Student: The target is a zinc finger DksA/TraR C4-type domain-containing protein from the Parcubacteria group: MSHLSEKELQNLKEQLEKEAGEIESRAEVNKRSPEFGSDTETDFSEEADEAEEQSNQLGVQQALKERLADIELALDKMTRGEYGKCEKCGMDIEIEVLQINPESRLCKACKAV

The starting antibody Fv, its heavy (HC) and light (LC) chains each numbered sequentially, is: VH: EVQLVQSGAEVKKPGSSVKVSCKASGYTYIFSRMSWVRQAPGQGLEWMGEIVTFLDRIYYAQKFQGRVTITADESTSTAYMELSSLRSEDTAVYYCARKLIPVKAFQYWGQGTLVTVSS VL: NFMLTQPHSVSESPGKTVTISCTRSSGNIGLNYVQWYQQRPGSAPTTVIYRYNERPSGVPDRFSGSIDSSSNSASLTISGLKTEDEADYYCQSYDSNPGSQVFGGGTKLTVL

Modelled complex:
């Protein structure tokens, strides 16, 4: 079923669990509201910068949410024996892709499209 | 800091429903794996179910399947647990509890909500 | 579906060591981490051990955890027992289906 050894699977599982913890920890920090109106030096410029910072922070939160969902799905696939298959073509995902991003859902060829 | 604040104590009649809220302050809701756990007087902890917001999934313990409904409102960072067809044995303290991933402990607990079911 | 079975109560004198067992009825305890919680009367539970044997920050090192695959069980060990350790203790684990969480029945620790 899996093209991965038991040792490779265990290493990838540990990497996924570590990444999930780091992402949730960062998301908690990133969810703090930027302080608005606290510095009087550049009030109008600061308001524009604060709006841009709020927009960037929301984008970071969405990206972290999506990556965390991918990590959880990868862990679930491991419990079902389905981990490491490309969702687009059904072929094995290359080990070097998984070693860099163990939450990957696509093989190298399908990701390049 | 993450805090979970629950709605206040309730007294209910048999056959009615109760809906307990759990508001997360600060930082947690979008990435929440939020469980509900109850404890009858003098008894142990009993897991009821959980909502995993980033997967759009809800899990229920078999014992409560069909009577419990777990929901969430992302805009208010609030999770809800509704238990229907209440009986006297449903008298318990109801906790919300959050864990980050399945392999970690329930790290954050609400203060508990006492629900008393009596005629 | 599985159960975690704990002794109903244990007691021991201050300064001594106590061990609380947690036996998993089905599945392999070594595949799904075990956590331990302490609960004092009137309070929500707090974590003392997670992932079989890891301590959260602030938990004294006299709290330790272990598993025994042959008996399919986990254990919480408290050495140098103090009167403040008097509490209820719960083990908890999950199914390989990640949505299923189970608590043990709890153990009342009395320190006399």
């Amino acid at each position: 079923m899996s093209h991965l050894s038991e040792k490779e699977l265990q290493n990838l599982k540990e990497q996924l669990e570590k990444e999930a913890g780091e992402i949730e920890s960062r998301a908690e920090v990133n969810k703090r509201s930027p302080e608005f109106g606290s510095d009087t030096e550049t009030d109008f410029s600061e308001e524009a910068d604060e709006a841009e910072e709020q927009s960037n922070q929301l984008g970071v939160q969405q990206a972290l949410k999506e990556r965390l969902a991918d990590i959880e799905l990868a862990l679930d696939k491991m419990t079902r024996g389905e981990y490491g298959k490309c969702e687009k073509c059904g072929m094995d995902i290359e080990i070097e892709v998984l070693q860099i991003n163990p939450e990957s859902r696509l093989c190298k060829a399908c990701k390049a499209v | 800091e993450v805090q979970l604040v629950q709605s206040g104590a309730e007294v209910k009649k048999p056959g009615s429903s109760v809906k307990v809220s759990c508001k997360a302050s600060g930082y947690t809701y979008i990435f929440s794996r939020m469980s509900w756990v109850r404890q009858a007087p003098g008894q142990g902890l009993e897991w009821m179910g959980e909502i995993v917001t980033f997967l759009d999934r809800i899990y229920y313990a078999q014992k409560f399947q069909g009577r419990v409904t777990i929901t969430a409102d992302e805009s208010t960072s609030t999770a809800y647990m509704e238990l229907s067809s209440l009986r006297s044995e449903d008298t318990a303290v109801y906790y919300c509890a959050r864990k980050l991933i399945p392999v970690k402990a329930f790290q954050y607990w609400g203060q508990g909500t006492l629900v008393t079911v009596s005629s | 579906n599985f159960m975690l079975t704990q002794p109903h109560s244990v007691s021991e004198s201050p300064g001594k060591t106590v061990t609380i067992s947690c036996t998993r009825s089905s599945g392999n305890i070594g595949l799904n981490y075990v956590q331990w919680y302490q609960q004092r009367p009137g309070s929500a539970p707090t974590t003392v051990i997670y992932r079989y044997n890891e301590r959260p920050s602030g938990v004294p090192d006299r709290f330790s955890g272990s598993i025994d695959s042959s008996s399919n069980s986990a254990s919480l060990t408290i050495s140098g027992l103090k009167t403040e350790d008097e509490a209820d203790y719960y083990c908890q684990s999950y199914d390989s289906n990640p949505g299923s969480q189970v608590f043990g029945g709890g153990t009342k620790l009395t320190v006399l």

All structures and binding outcomes here are computed predictions, not experimental findings.

True or false: HC F to L at position 54 and P to A at 102, with LC S to G at 96, strengthen binding.

Tutor: True, predicted binding improves, making this variant the parent for further replacements. The start has no reliable pose; now HC L54 rests against target K65, L68 and A69. HC A102 meets target A20 and hydrogen-bonds to E24 through its backbone, perhaps using the amide hydrogen proline lacks. LC G96 grazes target T79 and R80. No replacement can be credited alone.

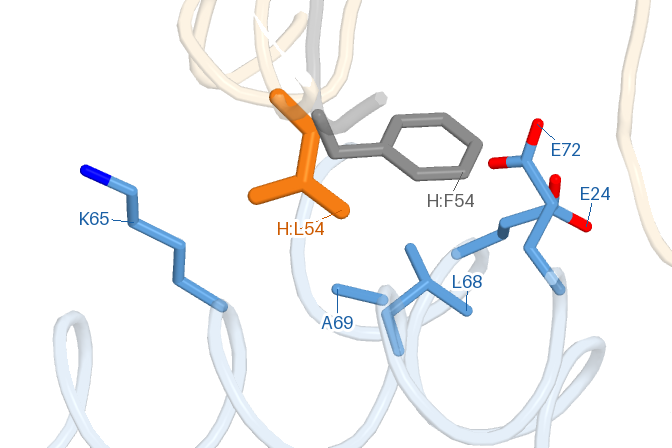
HC F to L at position 54, old side chain gray and new orange, with target K65, L68 and A69 in blue. Dashes in these pictures mark polar contacts in a single prediction; the text goes by what most predictions agree on, which may be fewer bonds.

Student: How would HC L to G at position 54 and L to Y at 100 change engagement?

Tutor: They weaken predicted engagement, and the pose becomes uncertain. Glycine presumably gives up the packing against target K65, L68 and A69, while tyrosine may crowd target E24, which HC L100 touches.

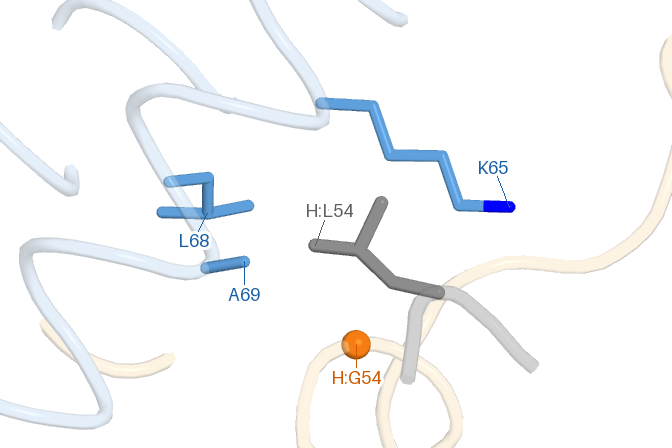
HC L to G at position 54, with target K65, L68 and A69.

Student: Is binding preserved, improved or reduced following HC F to G at position 31, L to F at 54 and L to G at 100?

Tutor: Reduced, in the prediction, with no dependable pose. The glycines probably leave gaps where HC F31 covers target A27, L64, K65 and L68, and where HC L100 meets target E24. The effect of HC F54 cannot be separated.

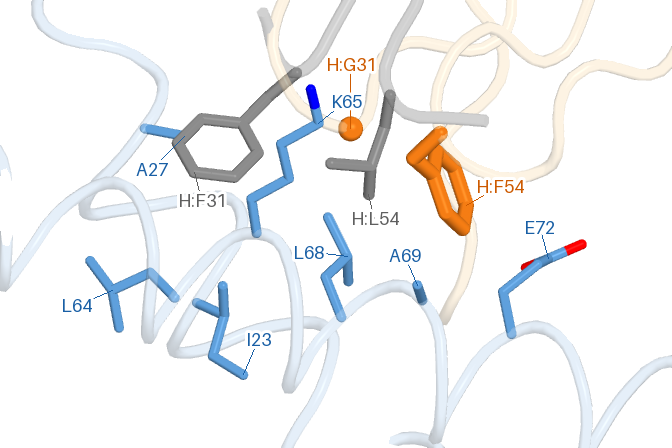
HC F to G at position 31 and L to F at 54, with target L64, K65 and L68.

Student: Classify HC I to F at position 101 and A to S at 102, with LC G to S at 96: enhancing, neutral or detrimental?

Tutor: Detrimental to predicted affinity, leaving the placement unresolved. The parent's HC I101 fits among target A20, E24, L68 and E72, where a ring may be too bulky.

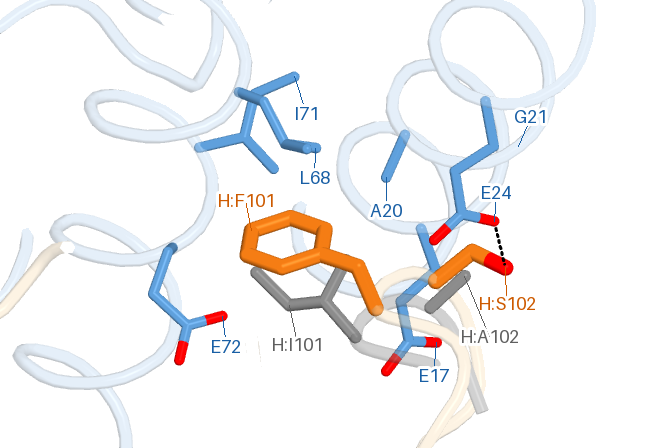
HC I to F at position 101 and A to S at 102, with target A20, E24 and L68.

Student: Is HC Y to T at position 59, with LC G to S at 96, a gain or a loss?

Tutor: Seemingly a gain in predicted binding, and this becomes the parent. Neither residue at HC 59 makes steady contact, and LC S96 only brushes target T79, so direct contacts explain little. The pose shifts: HC S32 hydrogen-bonds to target E72, HC V52 and L55 meet target E72 and L73 respectively, and LC Y33 leaves target K13 and E17.

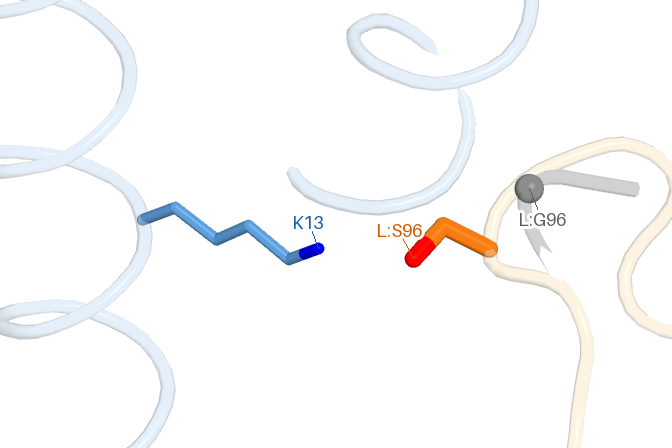
LC G to S at position 96, the old binder overlaid on the new pose, with target K13.

Student: Would HC T to I at position 28 and K to L at 99 strengthen the grip?

Tutor: No, the modelled grip weakens. HC 28 trades target K31 for Q61 and a backbone hydrogen bond with A27, while HC L99 skims target E24. The pose moves and sheds the parent's newly gained contacts, which may outweigh these additions.

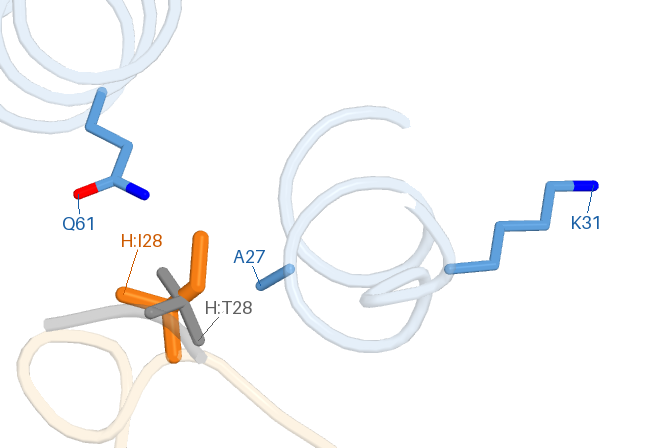
HC T to I at position 28, with target A27, K31 and Q61.

Student: True or false: HC Y to S at position 27, A to R at 102 and K to N at 104 strengthen binding.

Tutor: False; predicted binding gets weaker. HC 27 releases target R32 and S33, and HC 104 loses its salt bridge to target E17. LC R51 takes over that bridge and HC R102 lies against target G21, apparently without compensating.

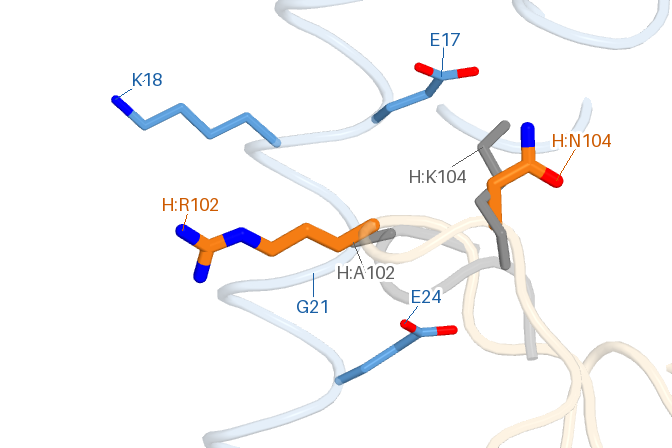
HC A to R at position 102 and K to N at 104, with target E17 and G21.

Student: How would HC T to H at position 28 and I to D at 101 change engagement?

Tutor: They greatly weaken predicted engagement, and no trustworthy pose remains. HC I101 sits against target E17, E24 and E72, which would likely repel aspartate. Disturbing HC T28's contact with target K31 may contribute.

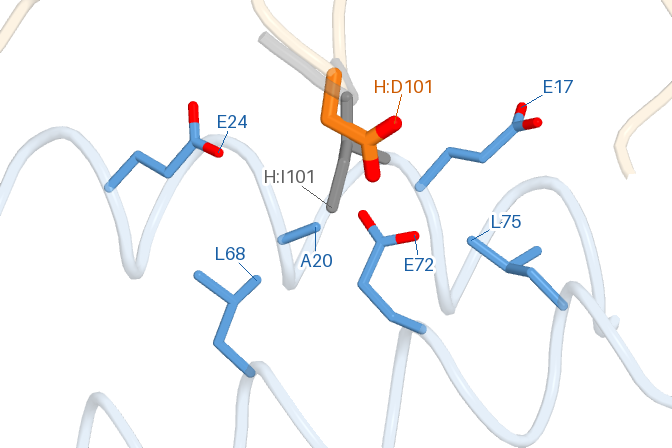
HC I to D at position 101, with target E17, E24 and E72.

Student: Is binding preserved, improved or reduced following HC G to N at position 26 and Y to L at 29?

Tutor: Reduced, as computed. HC N26 scarcely reaches target K31, while HC 29 keeps target K65 but exchanges Q61 for A27. Leucine may suit that partly polar patch less than tyrosine does.

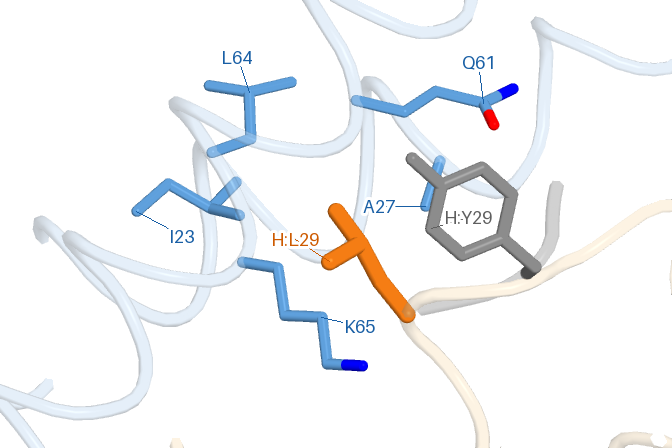
HC Y to L at position 29, the old binder overlaid on the new pose, with target A27, Q61 and K65.

Student: Classify HC Y to R at position 27 and S to T at 32: enhancing, neutral or detrimental?

Tutor: Detrimental to modelled affinity. HC 27 leaves target R32 and S33, possibly through repulsion between arginines, and just grazes Q61. HC 32 keeps a hydroxyl yet loses its hydrogen bond to target E72.

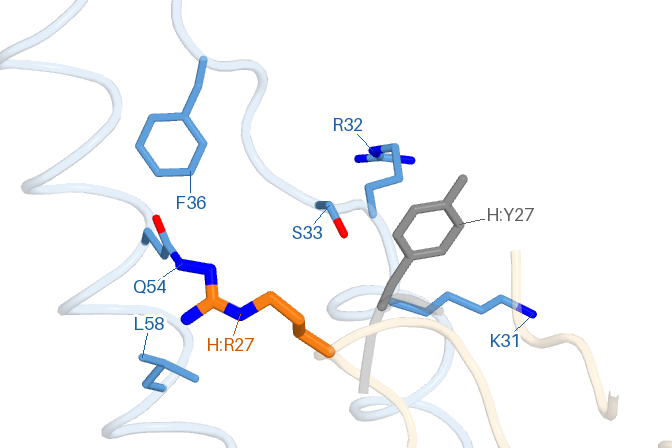
HC Y to R at position 27, with target K31, R32 and S33.

Student: Is HC R to H at position 33, with LC N to S at 97, a gain or a loss?

Tutor: A predicted loss. HC 33 gives up its salt bridge to target E72, plausibly because histidine is shorter and mostly uncharged. LC 97 loses only a faint touch on target T79.

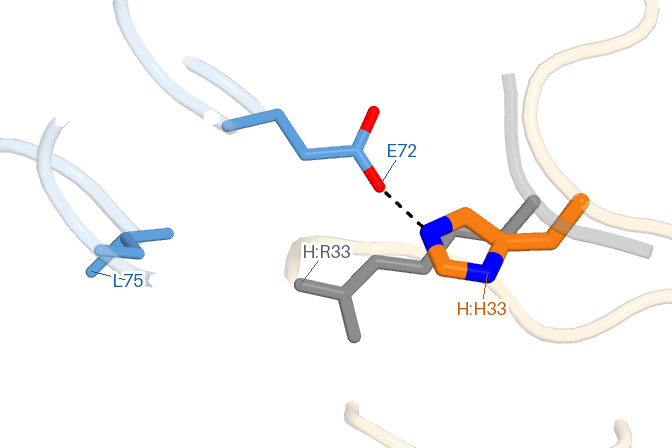
HC R to H at position 33, with target E72 and L75.

Student: Would HC Y to F at position 29 and A to S at 102 strengthen the grip?

Tutor: No, the predicted grip is far weaker. HC S102 hydrogen-bonds to target E24, but HC 29 leaves target Q61 and K65. The pose shifts, adding HC F31 packing while dropping contacts with target E72 and L73. These trades don't clearly explain so large a fall.

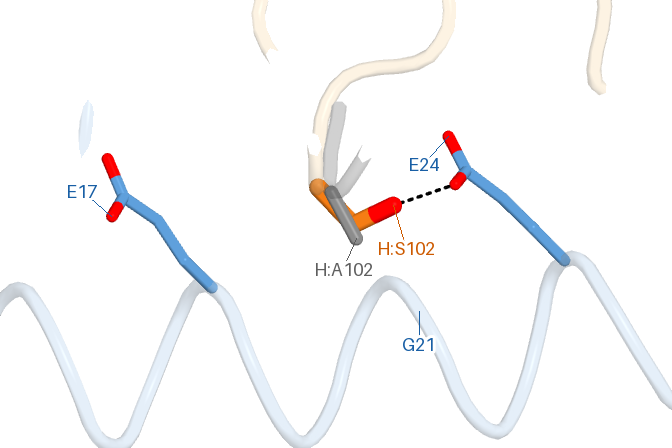
HC A to S at position 102, with target E17, G21 and E24.

Student: True or false: HC T to D at position 28 and L to F at 54 strengthen binding.

Tutor: True, computed binding improves, and this becomes the parent. HC D28 leaves target K31 to hydrogen-bond with Q61 and, backbone to backbone, with A27. HC F54 keeps leucine's partners. In the shifted pose, HC Y27, I30 and F31 gain target E28, Q61 and I23 respectively, though some E72 and D76 contacts go. The HC I28 variant shares the backbone bond, so that alone seems insufficient.

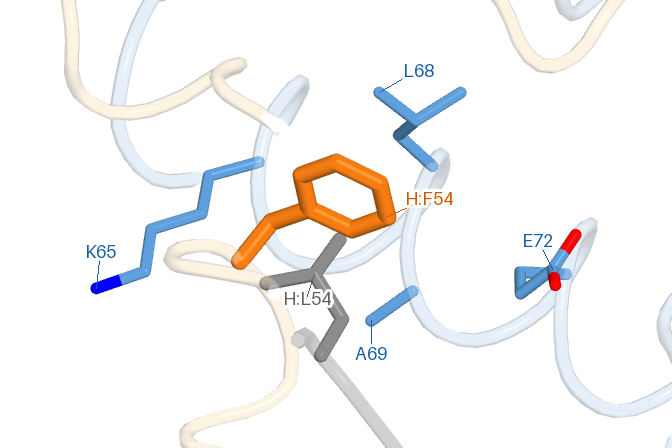
HC L to F at position 54, with target K65, L68 and A69.

Student: How would HC I to K at position 101 and Y to N at 108 change engagement?

Tutor: They sharply weaken predicted engagement. HC K101 gains a salt bridge to target E72 but loses L68, while HC K104 switches its bridge from target E72 to E17. HC 108 loses its hydrogen bond to target E28. Matching charge apparently cannot repay these losses.

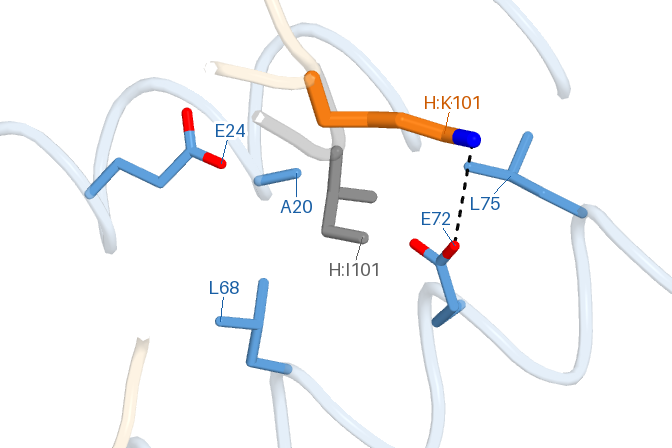
HC I to K at position 101, with target E24, L68 and E72.

Student: Which variant ranks best overall?

Tutor: The current parent, predicted to bind far better than the start, with a confident interface. It carries HC T to D at position 28, Y to T at 59 and P to A at 102, with HC F54 and LC S96 restored: VH: EVQLVQSGAEVKKPGSSVKVSCKASGYDYIFSRMSWVRQAPGQGLEWMGEIVTFLDRITYAQKFQGRVTITADESTSTAYMELSSLRSEDTAVYYCARKLIAVKAFQYWGQGTLVTVSS VL: NFMLTQPHSVSESPGKTVTISCTRSSGNIGLNYVQWYQQRPGSAPTTVIYRYNERPSGVPDRFSGSIDSSSNSASLTISGLKTEDEADYYCQSYDSNPGSQVFGGGTKLTVL

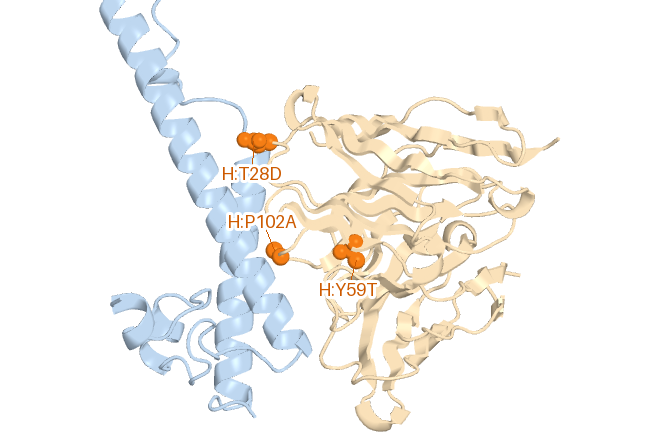
The whole complex, target pale blue and binder pale orange, with side chains differing from the start as orange spheres.

Student: What does this target want from a binder?

Tutor: The predictions favor hydrophobic side chains against its helices: HC F31, I101 and either F or L at 54 around target L68, with HC L55 on target L73. Alanine suits HC 102, whose backbone joins that of HC I101 in hydrogen-bonding to target E24.

Around this core, they favor positive partners for the target's acids: HC R33, R57 and K104 for E72, HC R98 for E28, and LC R51 for E17. HC D28 and Y108 add hydrogen bonds to target Q61 and E28.

They disfavor glycine at packing positions, charge or a ring at HC 101, and removing salt bridges, though each lesson is inferred from replacements made together.